Target, L-rhamnose mutarotase from Streptomyces: MRDFAFTLPIPDERVQELRDLLTEVRRPERISGLARRARHAGYHRERMFVQTGESGSFLIVYLEFDEDTDPLEFQKRLMSYQDEWTAWWDPQYTSFFQGDLAPHAELLFAWDHDE

Starting binder, a nanobody: QVQLQESGGGLVQPGGSLRLSCAASGSKYPILVMGWYRQVPGKERELVATINIGGKTVFADSARGRFTISRGNAKNTVYLQMNNLKPEDTAVYYCWSLGFTPFLLSTWGQGTQVTVSS

Here is the predicted structure of the unmutated complex.
């Protein structure tokens, strides 16, 4: 698959913590670490959204890979990359992950405007 | 459901040594990364050292050269050897672990106090 997506329920009280973390990762010295890990893992685009509502709050993540990718091999490549950036990032980001999560989303439709 | 048990903290004089241990139990998945972070009251929790299942290590600059990190034979125990301890190393030291798929699951220990004072 070239497109990977998943959703993660986030406690309402932790949504601001997630925003603050993502603001910090945008700083120049932090974002370069994300770029290095992304290149190692084989993706070139990442989008992260939070959706808030009466039914709760959700993190939505989308990744676009350079080529067709097995999700399990992606996870292995991602975690094989270890440096000071991952040691800062992983504990904070994975703290939002709880229990067994749903499988990644199935891509049903893709269309690019290249005309 | 990974549980982490830390040991080895305590009071030591400057220049002394301590060895921290952390044992993980209850893991459904391979533990990919184990390590140590520390926290001084009023400050953010900071990296000390991590080690992955393949033995690759990461150290904070403050720890490099003075501390070493290793995993036990079963890979579910991590050790932090701290040498030439300084008053600045006084903190609560937390064990941290990261498990494998189907989703990345991480766990913190309860913390162990390390106090370096004359």
């Amino acid at each position: 698959m070239r497109d990977f997506a998943f959703t993660l329920p986030i406690p309402d009280e932790r949504v601001q913590e997630l925003r603050d973390l993502l603001t910090e990762v945008r700083r120049p010295e932090r974002i370069s670490g994300l770029a290095r890990r992304a290149r190692h893992a084989g993706y070139h685009r990442e989008r992260m959204f939070v959706q808030t509502g009466e039914s709760g709050s959700f993190l939505i993540v989308y990744l676009e890979f350079d080529e067709d990718t097995d999700p399990l091999e992606f996870q292995k490549r991602l975690m094989s990359y270890q440096d000071e950036w991952t040691a800062w990032w992983d504990p904070q980001y994975t703290s939002f992950f709880q229990g067994d999560l749903a499988p990644h989303a199935e891509l049903l439709f893709a269309w690019d405007h290249d005309e | 459901q990974v549980q982490l048990q830390e040991s080895g903290g305590g009071l030591v004089q400057p220049g002394g040594s301590l060895r921290l241990s952390c044992a993980a139990s209850g893991s459904k998945y391979p533990i990919l990364v184990m390590g140590w972070y520390r926290q001084v009251p009023g400050k953010e929790r900071e990296l000390v050292a991590t080690i992955n299942i393949g033995g690759k290590t990461v150290f904070a600059d403050s720890a490099r050269g003075r501390f070493t990190i290793s995993r036990g034979n079963a890979k579910n125990t991590v050790y932090l050897q701290m040498n030439n301890l300084k008053p600045e190393d006084t903190a609560v030291y937390y064990c941290w672990s990261l498990g494998f798929t189907p989703f990345l699951l991480s766990t913190w220990g309860q913390g162990t106090q390390v106090t370096v004072s004359s």

The site is a mostly helical face of the target, running from Leu72 to Thr94, with neighbouring loops and the strand residue Phe6. The nanobody meets it with its three binding loops (CDR1 to CDR3) and part of its framework. Numbering is sequential along each chain and follows no antibody scheme. All structures and outcomes here are computed, not measured. Each mutant is made from the running best and compared with it.

## Mutant 1: F100W

The binder's Phe100, in CDR3, rests against the target's Leu72. What does a larger aromatic side chain do here?

Prediction: F100W underperforms in silico. The complex cannot be modelled reliably, so its contacts are unknown. Tryptophan's double ring may be too broad for this spot.

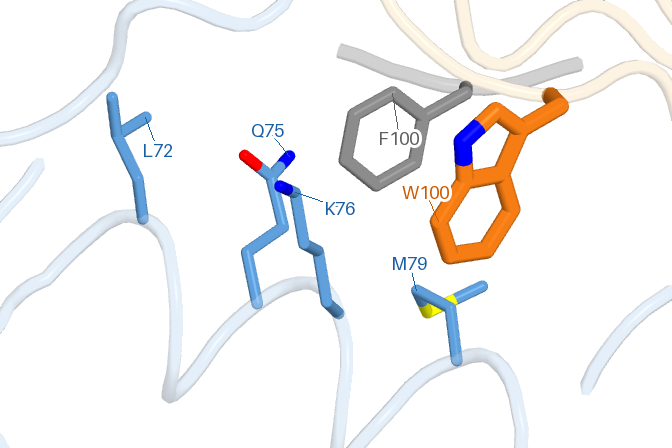
F100W near the target's Leu72, Gln75, Lys76 and Met79, with the old side chain gray, the new one orange and target residues blue. Dashes in these pictures mark polar contacts in a single prediction; the text counts only contacts that most of the models share.

## Mutant 2: K56T

Lys56, in the binder's CDR2, only grazes the target's Gln82. How does a short, uncharged threonine compare?

Prediction: This mutant underperforms in silico, and its placement is uncertain. So light a contact hardly explains that, though lysine's reach or charge may help near the target's acidic Asp83 and Glu84.

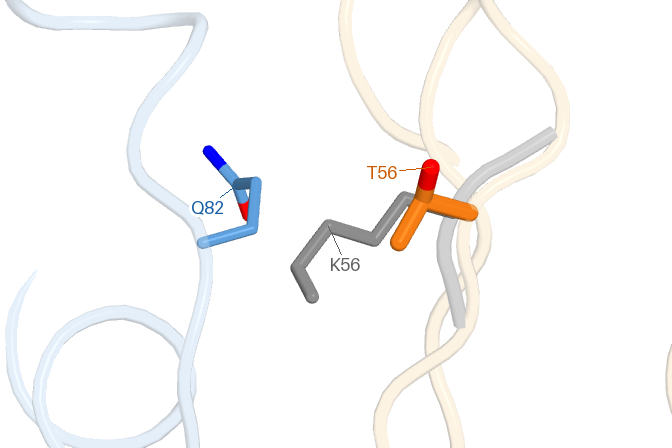
K56T laid onto the earlier design's pose, beside the target's Gln82.

## Mutant 3: P102Q

The binder's Pro102, in CDR3, brushes the target's Gln75 and Asp100. What follows from a flexible, polar glutamine?

Prediction: Performance in silico is about level, and proline stays. Gln102 makes a backbone hydrogen bond to Gln75, while the binder's Phe103 loses contact with the target's Phe6. Gain and loss may cancel.

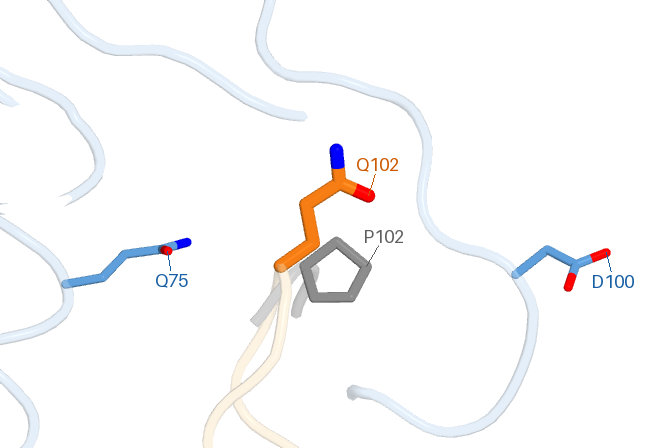
P102Q with the target's Gln75 and Asp100.

## Mutant 4: L98P

Leu98, in the binder's CDR3, lies against the target's Met79 and Thr94. How does proline fare in its place?

Prediction: L98P underperforms in silico by a wide margin, yielding no dependable pose. Proline shortens the hydrophobic side chain and removes a backbone hydrogen-bond donor, so both packing and the base of the loop could suffer.

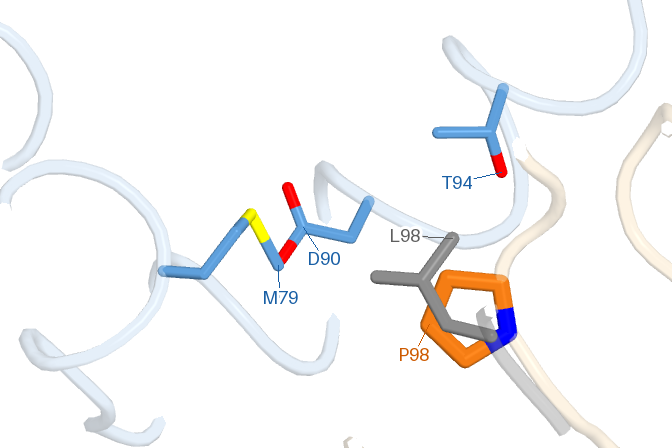
L98P overlaid on the earlier design's pose, with the target's Met79, Asp90 and Thr94.

## Mutant 5: L104Y

The binder's Leu104, in CDR3, nestles among the target's Met79, Thr94 and Phe97. What is the effect of tyrosine?

Prediction: The tyrosine mutant underperforms in silico, and its docking is unclear. A large ring with a polar tip plausibly fits this mostly nonpolar patch poorly.

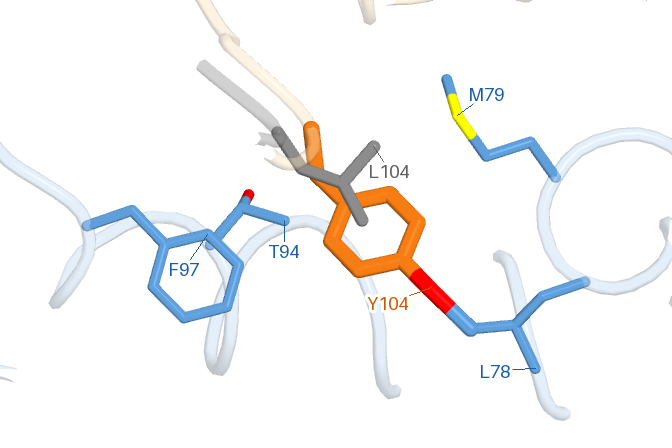
L104Y among the target's Leu78, Met79, Thr94 and Phe97.

## Mutant 6: K28Y

Lys28, in the binder's CDR1, has no lasting contact with the target. What happens when it becomes tyrosine?

Prediction: K28Y heavily underperforms in silico, with no trustworthy model of the complex. Contacts do not explain this. A change in loop shape or the loss of positive charge is a possible cause.

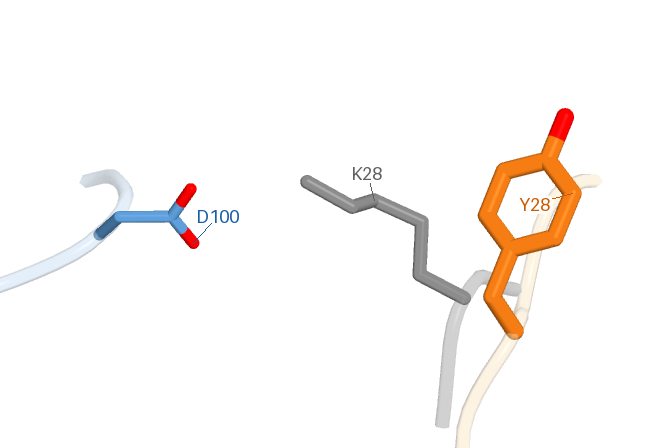
K28Y superimposed on the earlier design's pose, with the target's Asp100.

## Mutant 7: W96Y

The binder's Trp96, at the start of CDR3, presses against the target's Asp90 and Pro91. How does a smaller aromatic residue perform?

Prediction: It underperforms badly in silico, and the binding geometry is left uncertain. Aromatic faces pack well on proline, but tyrosine may cover too little of this helix.

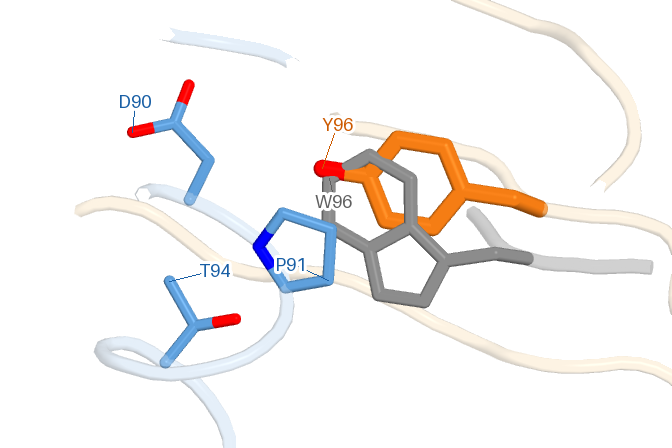
W96Y facing the target's Asp90, Pro91 and Thr94.

## Mutant 8: V58L

Val58, in the binder's CDR2, sits against the target's Gln82, Asp83 and Glu84. What does the longer leucine change?

Prediction: V58L underperforms in silico. Leu58 keeps Gln82 and Asp83 but loses Glu84, suggesting that compact valine, branched close to the backbone, follows this surface more closely.

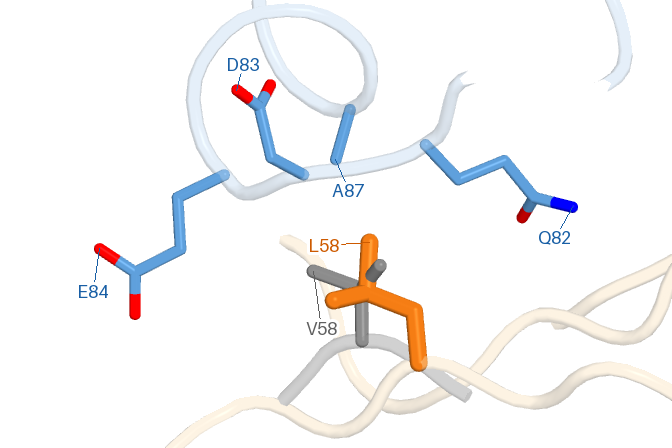
V58L beside the target's Gln82, Asp83, Glu84 and Ala87.

## Mutant 9: W96V

Here the binder's Trp96, which covers the target's Asp90 and Pro91, becomes valine. How does a small aliphatic side chain compare?

Prediction: Like tyrosine, valine severely underperforms in silico and gives no credible pose. Neither a smaller ring nor hydrophobicity alone seems to replace tryptophan's broad face.

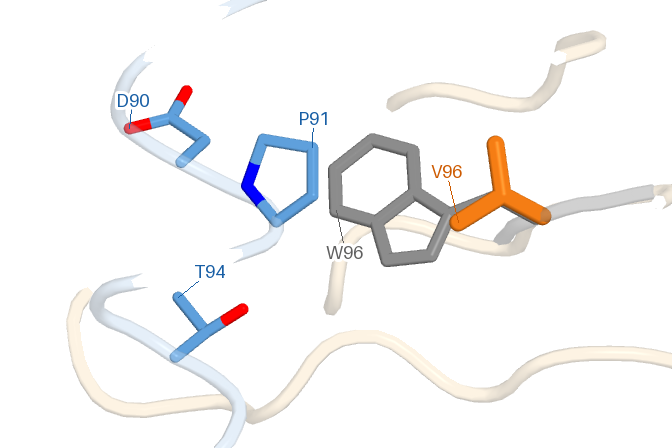
W96V placed on the earlier design's pose, with the target's Asp90, Pro91 and Thr94.

## Mutant 10: F59Y

The binder's Phe59, in CDR2, just reaches the target's Glu84. What comes of adding a hydroxyl group?

Prediction: F59Y roughly ties in silico and is not kept. Tyr59 has no persistent target contact, which suggests a peripheral position. Elsewhere, the binder's Asn52 gains contact with the target's Gln82, and its Leu104 loses Thr94.

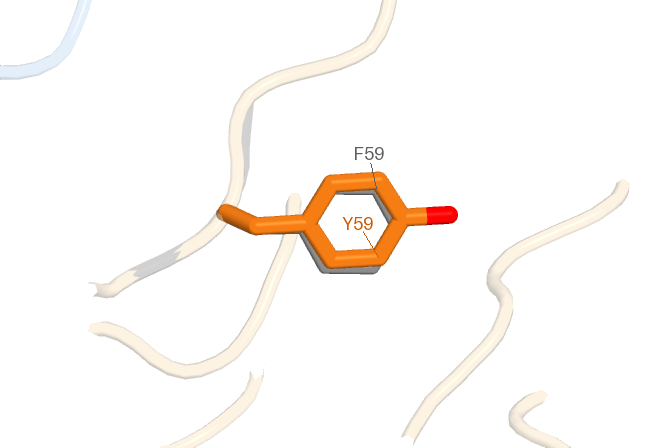
F59Y, with no target residue close enough to be drawn.

## Mutant 11: L32Y

Leu32, in the binder's CDR1, leans on the target's Met79. How does tyrosine do here?

Prediction: L32Y outperforms in silico and becomes the running best, so the mutants that follow carry it. Tyr32 still touches Met79, leaving no new partner to explain the gain. Methionine's polarizable sulfur often pairs well with aromatic rings, which may make this a better contact.

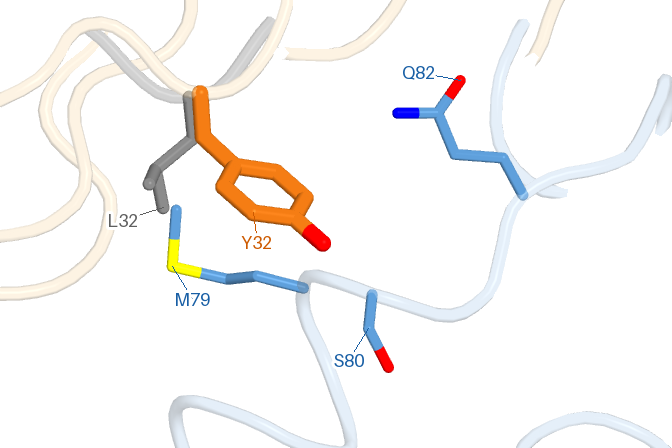
L32Y near the target's Met79, Ser80 and Gln82.

## Mutant 12: L104M

In the running best, the binder's Leu104 contacts the target's Met79 and Thr94. What does unbranched methionine do?

Prediction: The two are about even in silico, so leucine remains. Met104 keeps Thr94 and trades Met79 for Phe97, while the binder's Phe103 picks up the target's Gln75 and Leu78. Nonpolar packing seems to be rearranged without net benefit.

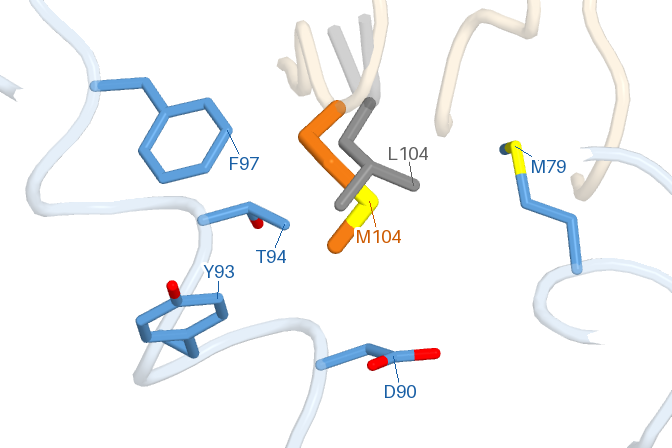
L104M with the target's Met79, Asp90, Tyr93, Thr94 and Phe97.

## Mutant 13: S106I

The binder's Ser106, in CDR3, forms a hydrogen bond with the target's Thr94. What results from a hydrophobic isoleucine?

Prediction: S106I underperforms sharply in silico, and no reliable arrangement emerges. Isoleucine has no hydroxyl to offer Thr94, and its extra bulk may crowd the helix.

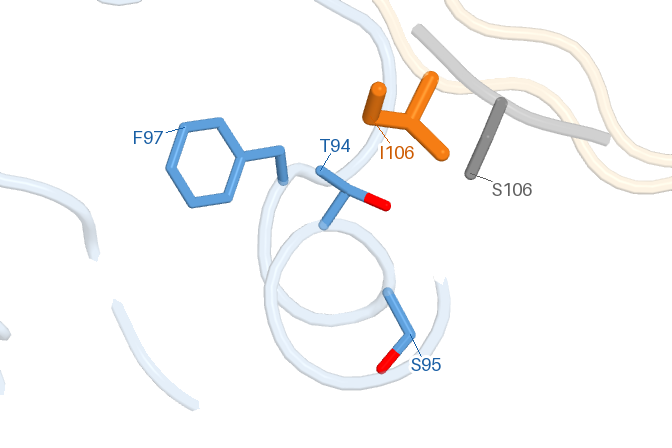
S106I beside the target's Thr94, Ser95 and Phe97.

## Mutant 14: S106R

The same binder serine, hydrogen-bonded to the target's Thr94, now becomes arginine. How does a long, charged side chain fare?

Prediction: Arginine also underperforms greatly in silico, with its pose in doubt. Since arginine can donate hydrogen bonds, the two results suggest that serine's small size or exact geometry matters.

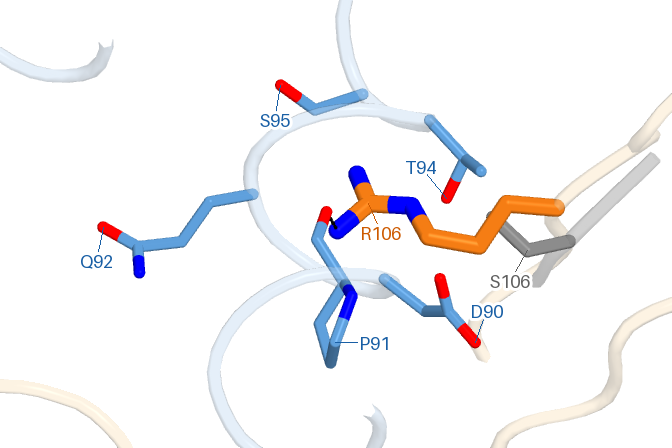
S106R near the target's Asp90, Pro91, Gln92, Thr94 and Ser95.

## Mutant 15: F59H

Phe59 of the binder's CDR2 makes only glancing contact with the target's Glu84. What does histidine's more polar ring do?

Prediction: Little changes in silico, and phenylalanine is retained. His59 likewise only skims Glu84. As with tyrosine, the ring probably lies too far out for its polarity to matter.

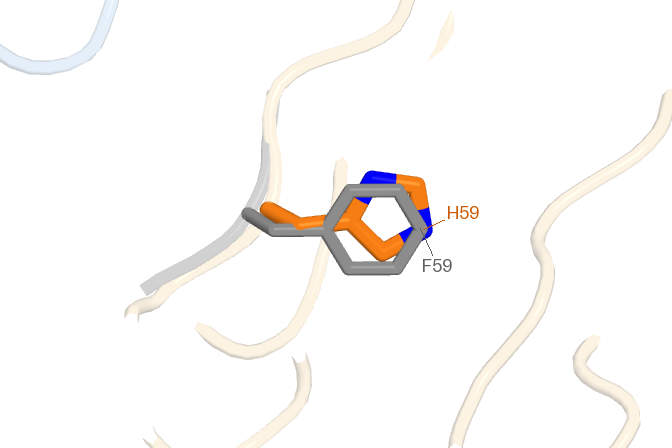
F59H, with no target residue within drawing range.

## Mutant 16: L104P

The binder's Leu104, lying against the target's Met79 and Thr94, becomes proline. What is the effect on this part of CDR3?

Prediction: L104P outperforms in silico by a large margin and joins L32Y in the running best. Pro104 holds Met79 and Thr94 and adds Phe97. Methionine also reached Phe97 without benefit, so that contact alone seems insufficient. Proline's compact ring may fit where tyrosine is too bulky, while steadying the loop as leucine and methionine cannot.

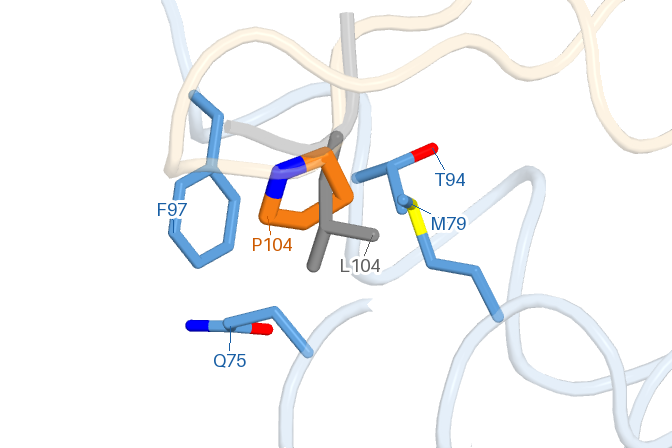
L104P among the target's Gln75, Met79, Thr94 and Phe97.

## Mutant 17: F103I

The binder's Phe103, in CDR3, is surrounded by the target's Phe6, Phe97, Leu101 and Ala102. How does aliphatic isoleucine compare?

Prediction: F103I underperforms steeply in silico. Ile103 retains only Leu101, and the binder shifts on the target. The phenyl ring likely anchors the loop by reaching the target's aromatic residues, which the shorter isoleucine misses.

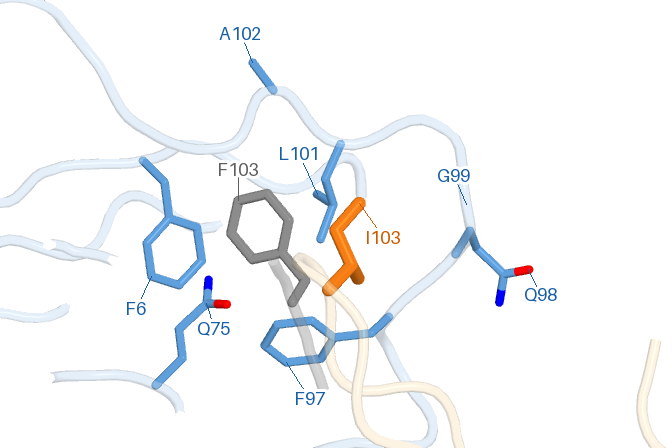
F103I with target residues including Phe6, Phe97, Leu101 and Ala102.

## Mutant 18: G54E

Gly54, in the binder's CDR2, makes no consistent contact with the target. What does an acidic side chain do there?

Prediction: G54E is on a par with the running best in silico and is not adopted. Glu54 lightly touches the target's Ser80 and probably points mostly into solvent.

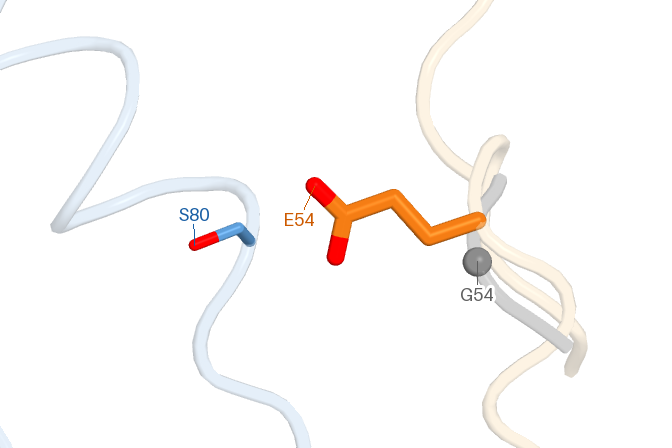
G54E near the target's Ser80.

## The resulting design

The best design overall is L32Y+L104P: QVQLQESGGGLVQPGGSLRLSCAASGSKYPIYVMGWYRQVPGKERELVATINIGGKTVFADSARGRFTISRGNAKNTVYLQMNNLKPEDTAVYYCWSLGFTPFPLSTWGQGTQVTVSS

It far outperforms the starting nanobody in silico. Its predicted interface is only moderately confident, and whether it really binds is unknown.

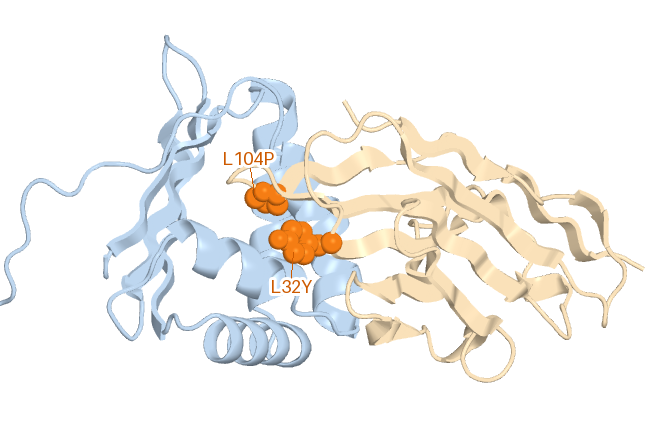
The final complex, with the target pale blue, the binder pale orange and the substituted side chains of L32Y+L104P as orange spheres.

## What the target wants

The predictions favor a snug, largely hydrophobic CDR3. They call for tryptophan at binder position 96 over the target's Asp90 and Pro91, leucine at 98 against Met79 and Thr94, and phenylalanine at 100 along Leu72, Gln75 and Met79. Position 103 is best served by an aromatic ring reaching Phe6 and Phe97, position 104 by a compact, rigid proline, and position 106 by a small hydrogen-bonding partner for Thr94.

Outside CDR3, they favor binder Tyr32 on the target's Met79 and Val58 on Gln82 through Glu84. The binder's lysines also seem worth keeping: Lys56 hydrogen-bonds to the backbone of Gln82 in the final model, while the role of Lys28 is unexplained. Framework residues Tyr37, Leu47 and Trp108 cover the target's Ala87 and Pro91, though none is varied here. Binder positions 54, 59 and 102 tolerate the substitutions tried, without gain.

The predictions argue against smaller side chains at binder positions 96 and 103, proline at 98, and added bulk at 58, 100 and 106 or tyrosine's bulk at 104.